Minibinder design against an Aquibacillus DUF1428 family protein

The starting design was an 89-residue minibinder that lay against its target, a DUF1428 family protein from Aquibacillus, through a paired strand and neighbouring helices. Every structure and binding outcome described here was computed, not measured.

Target sequence: MYTNLYFYLVSSETIDEFMELRHQISDIMLAYGTLEDRVYTTVTEKDSDLHKRFFTILNAEPDEQIILRQTVYRNFSHYVEICEQTKEDDTMKTLTNSVNQLVHGTKMVSASFLCE

Starting design: GSLTMEVTVNGDGTLTIRFIVRSKNFEEDPEKRREIMIFGLFLAAYLNQYPELADLIRELLEDFDADNPVEEADRILDELEEEVERLKQ

The binder's second strand made backbone hydrogen bonds from I17, F19 and V21 to target S112, L114 and E116. Its second helix set M37, L41, F42 and A45 against a largely hydrophobic surface that included target L5, F7, F54, I57, V109 and F113. From the binder's fourth helix, D74, D78 and E81 formed salt bridges with target R53.

In trial 1, the binder bearing M37L was predicted to engage the target about as tightly as the starting design. Leucine at this second-helix position still touched target L5 and F113 but no longer reached T3, which suggested that a shorter hydrophobic side chain was enough. The mutation was not kept.

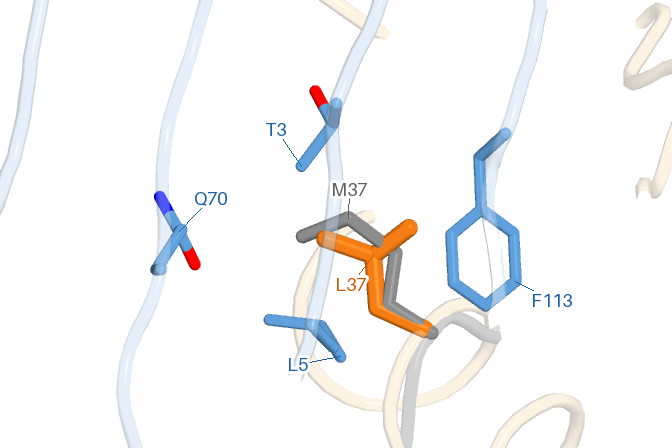
M37L beside target T3, L5, Q70 and F113, with the old side chain in gray, the new one in orange and target residues in blue. Each close-up shows one of several predicted models, with close polar atoms joined by dashes; the text follows the consensus of the predictions, so the two can differ.

In trial 2, F42L made for a better predicted binder. Like the phenylalanine before it, this second-helix leucine rested against L50, R53 and F54 on a target helix. Next door, binder L41 gained contacts with target Y6 and A111, while binder M37 lost target L5. The smaller side chain may have let the helix settle more comfortably. This became the best design so far, and F42L was carried forward.

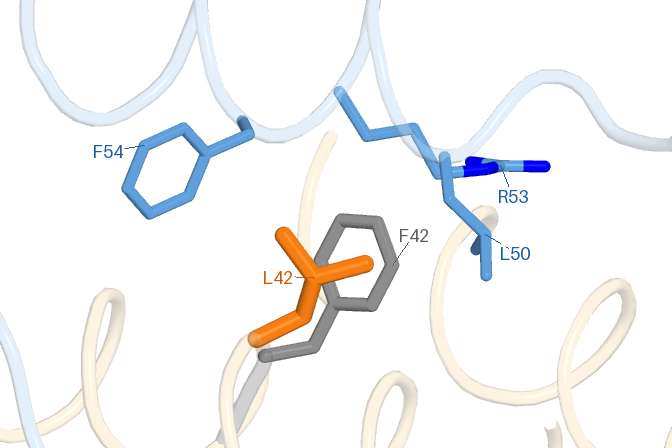
F42L with target L50, R53 and F54.

Trial 3 evaluated R18L, which was modelled to bind about as strongly as the best design so far. On the second strand, leucine kept arginine's contact with target S112 and added F113. The extra nonpolar contact brought no evident benefit, and the arginine stayed.

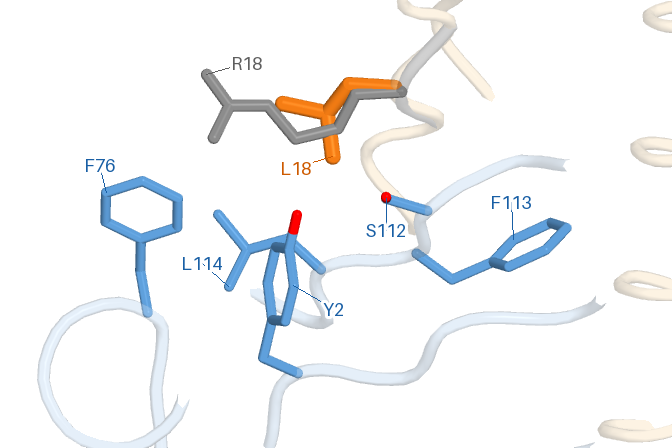
R18L with target Y2, F76, S112, F113 and L114.

Trial 4 set F26Y against the best design so far, and the two were predicted to bind about equally. In the first helix, phenylalanine had touched target M1 and C115, whereas tyrosine touched only C115. Elsewhere, binder R34 gained a salt bridge with target D47. The added hydroxyl found no hydrogen-bond partner on the target, and the mutation was dropped.

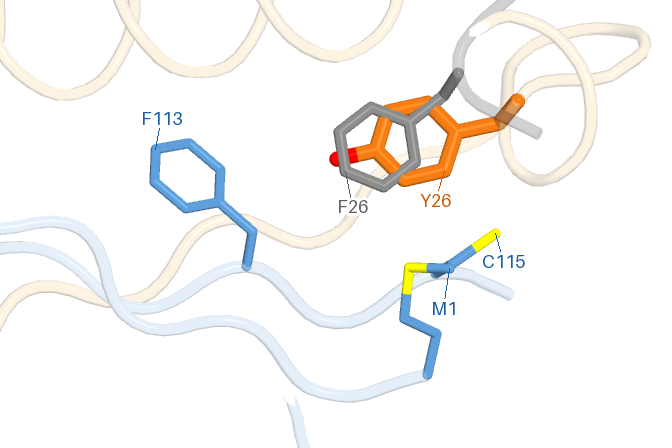
F26Y with target M1, F113 and C115.

With R18L, E35A and A44F in trial 5, predicted affinity fell far below that of the best design so far. Binder L18 again touched target S112 and F113, and position 35 in the second helix had no lasting contact before or after. Further along that helix, A44 had only grazed target V109, S110 and A111, while phenylalanine pressed against V109 and S110. Since R18L alone had been neutral, crowding by the new ring was a plausible cause, although it was not separated from the other mutations. None was kept.

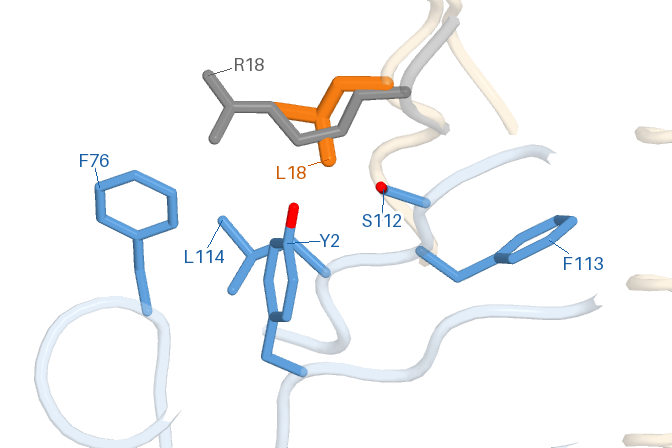
R18L with target Y2, F76, S112, F113 and L114.

In trial 6, the binder bearing M37L, now alongside F42L, was expected to hold the target about as tightly as the best design so far. Leucine retained target F113 and lost T3. Binder V21 gained target F113, while binder L41 lost target Y6 and A111, so the shifts may have offset one another. Methionine remained.

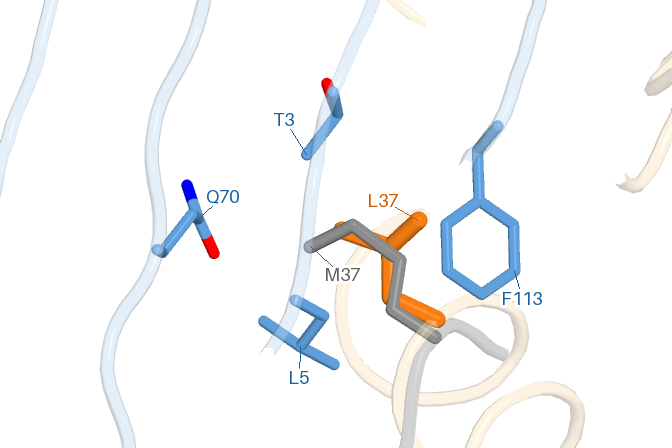
M37L with target T3, L5, Q70 and F113.

In trial 7, D74E made for an essentially unchanged binder in the predictions. The longer acid on the fourth helix preserved the salt bridge with target R53 but also lay near the like charge of target D49. Either acid appeared to serve, and aspartate was retained.

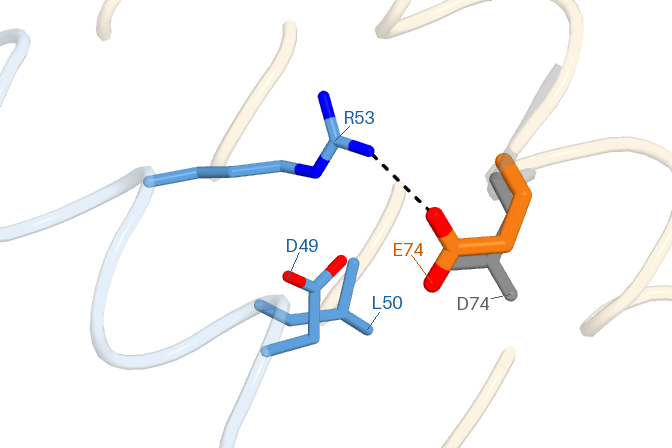
D74E with target D49, L50 and R53.

Trial 8 evaluated R18Y, I20T and R22L, and this binder was computed to bind more weakly than the best design so far. All three lay on the second strand. Tyrosine added target Y2 to the S112 contact, but threonine gave up isoleucine's packing against target E116 and only brushed L114. Leucine lost arginine's salt bridge to target E116, and the backbone hydrogen bond from binder V21 to that residue also disappeared. Loosening at this end of the strand probably mattered, though no single mutation could be blamed. The set was discarded.

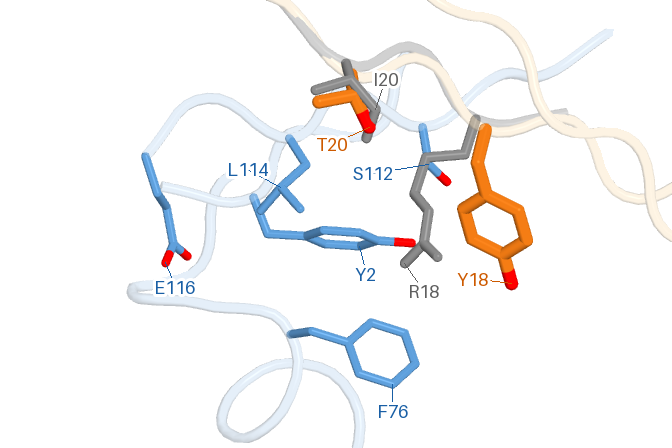
R18Y and I20T with target Y2, F76, S112, L114 and E116.

Trial 9 compared the L41V, N48L and Q49L variant with the best design so far, and predicted binding was about the same. In the second helix, valine held on to target L5, F7, V109 and S110, losing Y6 and A111 but gaining F54. Position 48 still only skimmed target V109. Leucine at 49 stayed against target I57, without glutamine's hydrogen bond to its backbone. The hydrophobic face seemed to tolerate these changes, but they were not adopted.

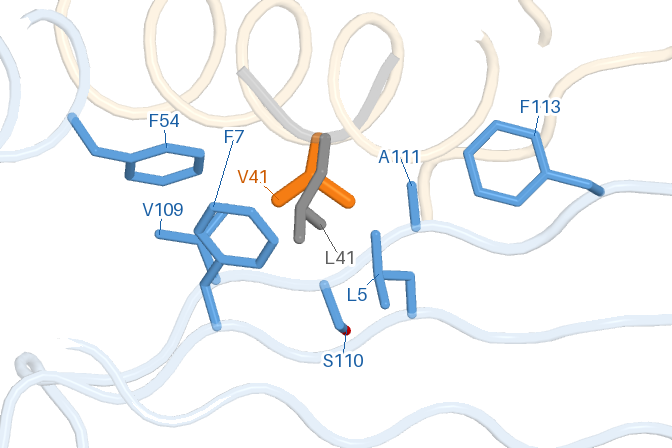
L41V with target L5, F7, F54, V109, S110, A111 and F113.

With F19L, M37L and G40V in trial 10, predicted affinity dropped sharply. The binder could not be placed reliably on the target, so there were no new contacts to interpret. Beforehand, binder F19 on the strand and M37 on the second helix had both leaned on target F113, with binder G40 just within reach of it. M37L alone had been tolerated, so loss of the aromatic ring, added bulk in place of glycine, or the combination may have disrupted this junction. All three were rejected.

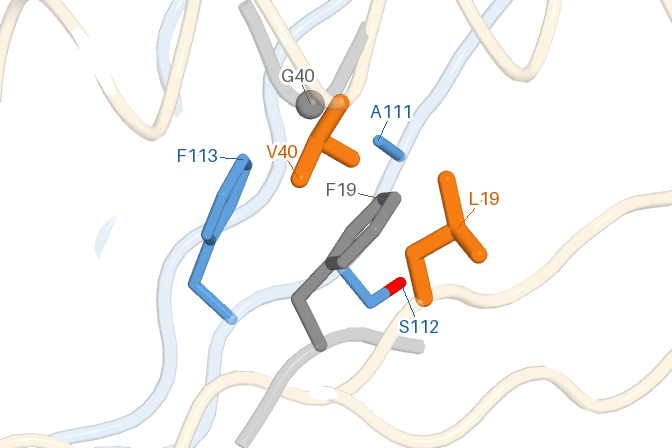
F19L and G40V with target A111, S112 and F113.

In trial 11, the binder bearing A45I was predicted to engage the target less tightly than the best design so far. Alanine in the second helix had touched target V109, and isoleucine reached F7, F54 and I57 as well. However, binder L41 lost target Y6 and A111, and binder Y50 lost target I57. The larger, branched residue may have won its own contacts by displacing its neighbours. Alanine stayed.

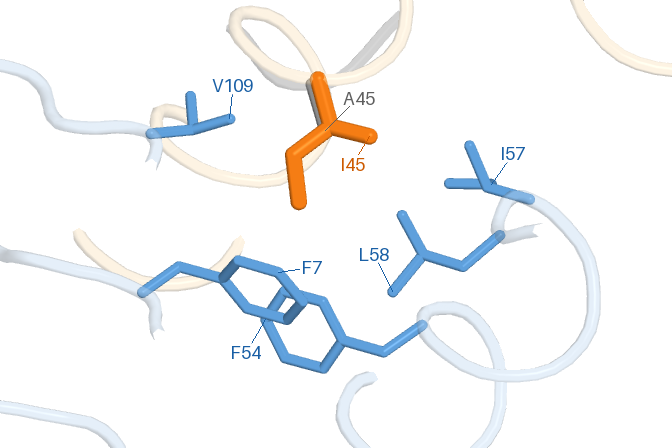
A45I with target F7, F54, I57, L58 and V109.

In trial 12, E81Q made for a binder of about the same modelled strength. The neutral amide lost the salt bridge from the fourth helix to target R53, while binder R34 gained one with target D47. Binder D74 and D78 still paired with target R53, which may have made this acid dispensable. The mutation was not carried forward.

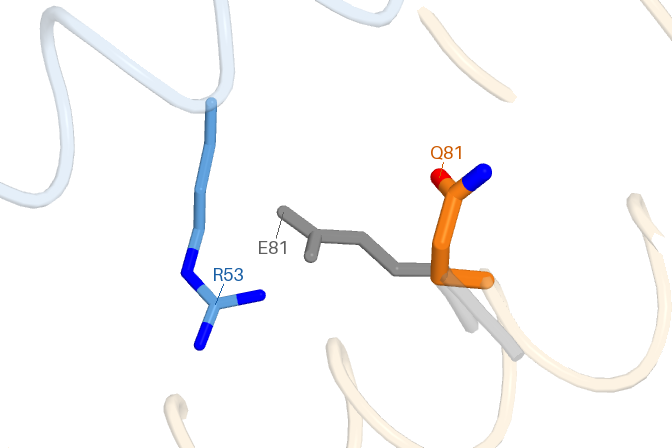
E81Q with target R53.

Trial 13 evaluated R18N, R22K and L41Q, giving weaker predicted binding than the best design so far. On the strand, asparagine made only glancing contact with target Y2 and S112, while lysine preserved the salt bridge to target E116. Glutamine at 41 kept much of leucine's packing and hydrogen-bonded to the backbone of target L5, V109 and A111. Those bonds may not have repaid the cost of stripping water from an amide in a hydrophobic site, although the strand mutations could also have contributed. None was retained.

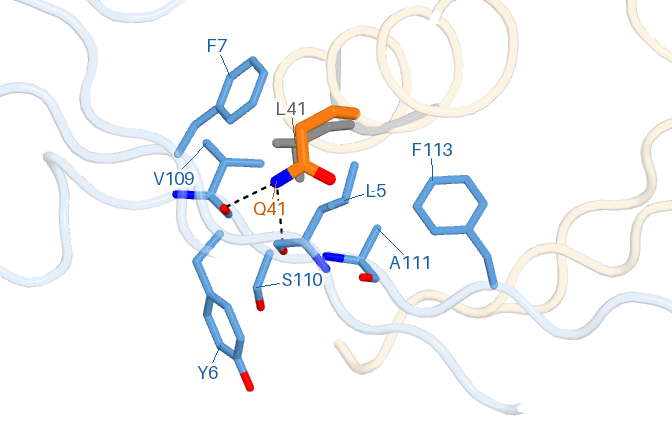
L41Q with target L5, Y6, F7, V109, S110, A111 and F113.

Trial 14 set R34V, E35Y and I38T against the best design so far, and the two designs were expected to bind about equally. Along the second helix, valine lost arginine's faint contacts with target Y40, V43 and L68. Tyrosine reached target L50 where glutamate had had no stable partner, and threonine kept isoleucine's contact with target L50 while adding F7. This stretch appeared accommodating, but the mutations were left out.

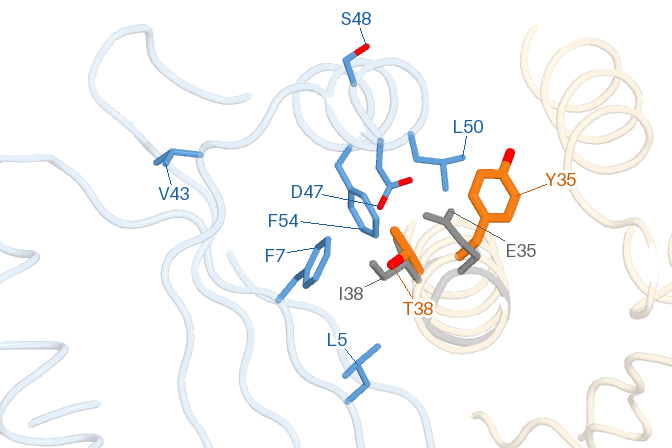
I38T and E35Y with target L5, F7, V43, D47, S48, L50 and F54.

With F19E in trial 15, computed affinity was greatly diminished. Glutamate maintained the strand's backbone hydrogen bonds to target S112 and L114 and still touched F113, but lost phenylalanine's contact with A111. Binder R18 also came away from target S112. Strand pairing was apparently not enough when a charge replaced the ring in this nonpolar site, and phenylalanine was kept.

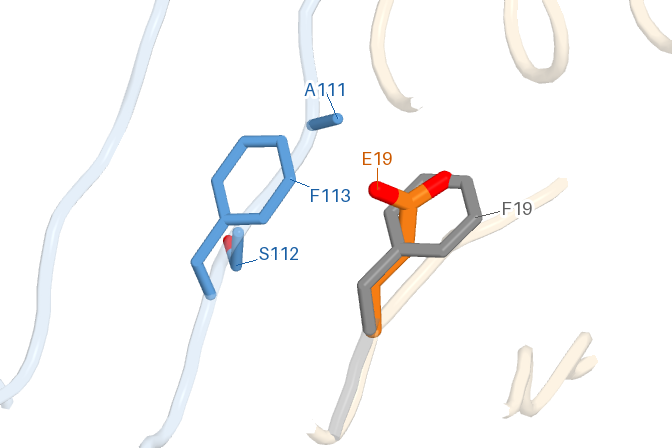
F19E with target A111, S112 and F113.

In trial 16, the binder bearing I20R, R34Q and M37L was modelled to engage the target about as tightly as the best design so far. Arginine replaced isoleucine's packing against target E116 with a salt bridge, perhaps an even trade. Glutamine lightly touched target L68 and Q70, and leucine met target T3, L5 and F113. The set was not taken further.

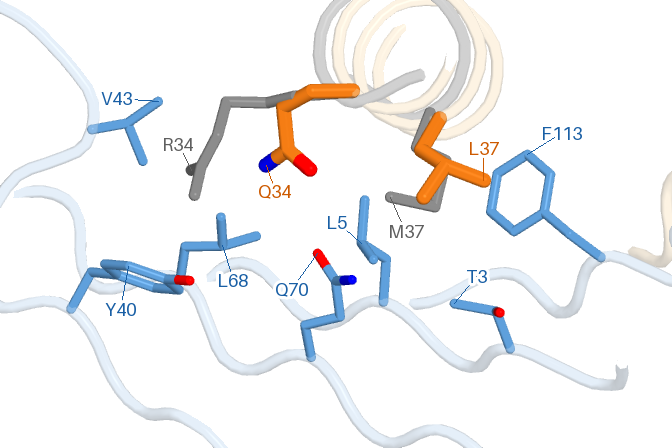
M37L and R34Q with target T3, L5, Y40, V43, L68, Q70 and F113.

In trial 17, L41M made for a binder with little change in predicted affinity. The flexible methionine kept all of leucine's partners and added target F54 and F113, while binder D74 lost its salt bridge to target R53. Another hydrophobic residue evidently fitted here, but its wider reach gave no advantage, and leucine remained.

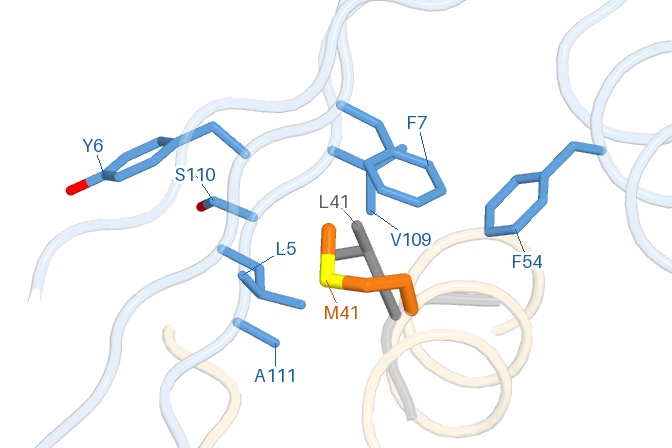
L41M with target L5, Y6, F7, F54, V109, S110 and A111.

Trial 18 evaluated A44E, which was predicted to bind far more weakly than the best design so far. Glutamate pushed against target V109 and A111, which alanine had scarcely reached. Binder I17 lost its backbone hydrogen bond to target S112, and binder L41 and A45 lost target Y6 and V109, respectively. Together with the earlier variant containing A44F, this suggested too little room for a large side chain, with burial of a charge a possible further cost. The mutation was rejected.

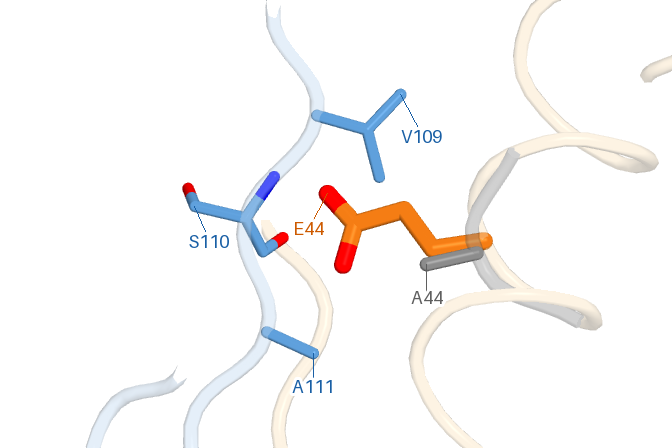
A44E with target V109, S110 and A111.

Trial 19 compared the I38M, Q49K and E52Q variant with the best design so far, and the variant was predicted to bind tighter. In the second helix, methionine exchanged isoleucine's contact with target L50 for F54 and L68. Lysine stayed against target I57 without the hydrogen bond to its backbone, and position 52 in the third helix had no persistent contact in either form. Better hydrophobic packing or a less negative binder could explain the gain, but the mutations were not tested separately. All three were kept.

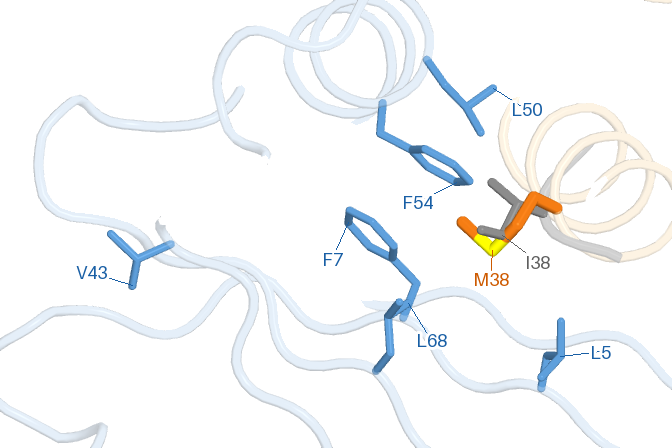
I38M with target L5, F7, V43, L50, F54 and L68.

The best design overall carried I38M, F42L, Q49K and E52Q. It had a confidently modelled interface and was predicted to bind better than the starting design.

Final design: GSLTMEVTVNGDGTLTIRFIVRSKNFEEDPEKRREIMMFGLLLAAYLNKYPQLADLIRELLEDFDADNPVEEADRILDELEEEVERLKQ

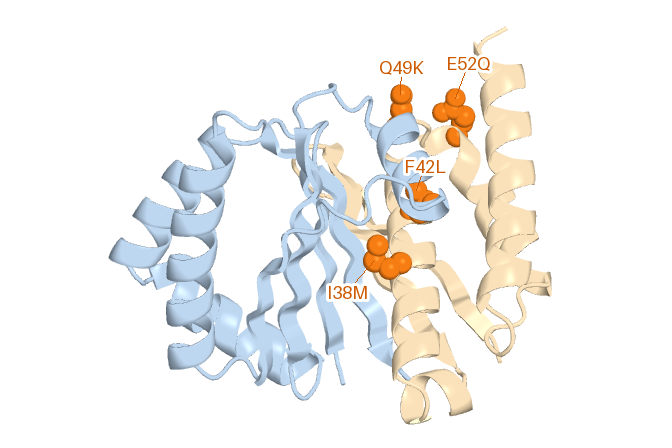
The final complex, with the target in pale blue, the binder in pale orange and side chains that differ from the start as orange spheres.

Against this target, the predictions favored a binder strand paired with target S112, L114 and E116, with phenylalanine at binder position 19 and, less certainly, a positive residue at 22. On the second helix they favored leucine over phenylalanine at 42, hydrophobic side chains at 37 and 41, and small alanines at 44 and 45. Methionine at 38, lysine at 49 and glutamine at 52 were favored as a group. Acids on the fourth helix complemented target R53, though the one at 81 could be spared.

The predictions argued against a negative charge at binder position 19 or 44 and against extra bulk at 45. On the weaker evidence of combined mutations, they also favored keeping glycine at 40, avoiding a ring at 44 or a polar residue at 41, and preserving the strand's hold on target E116.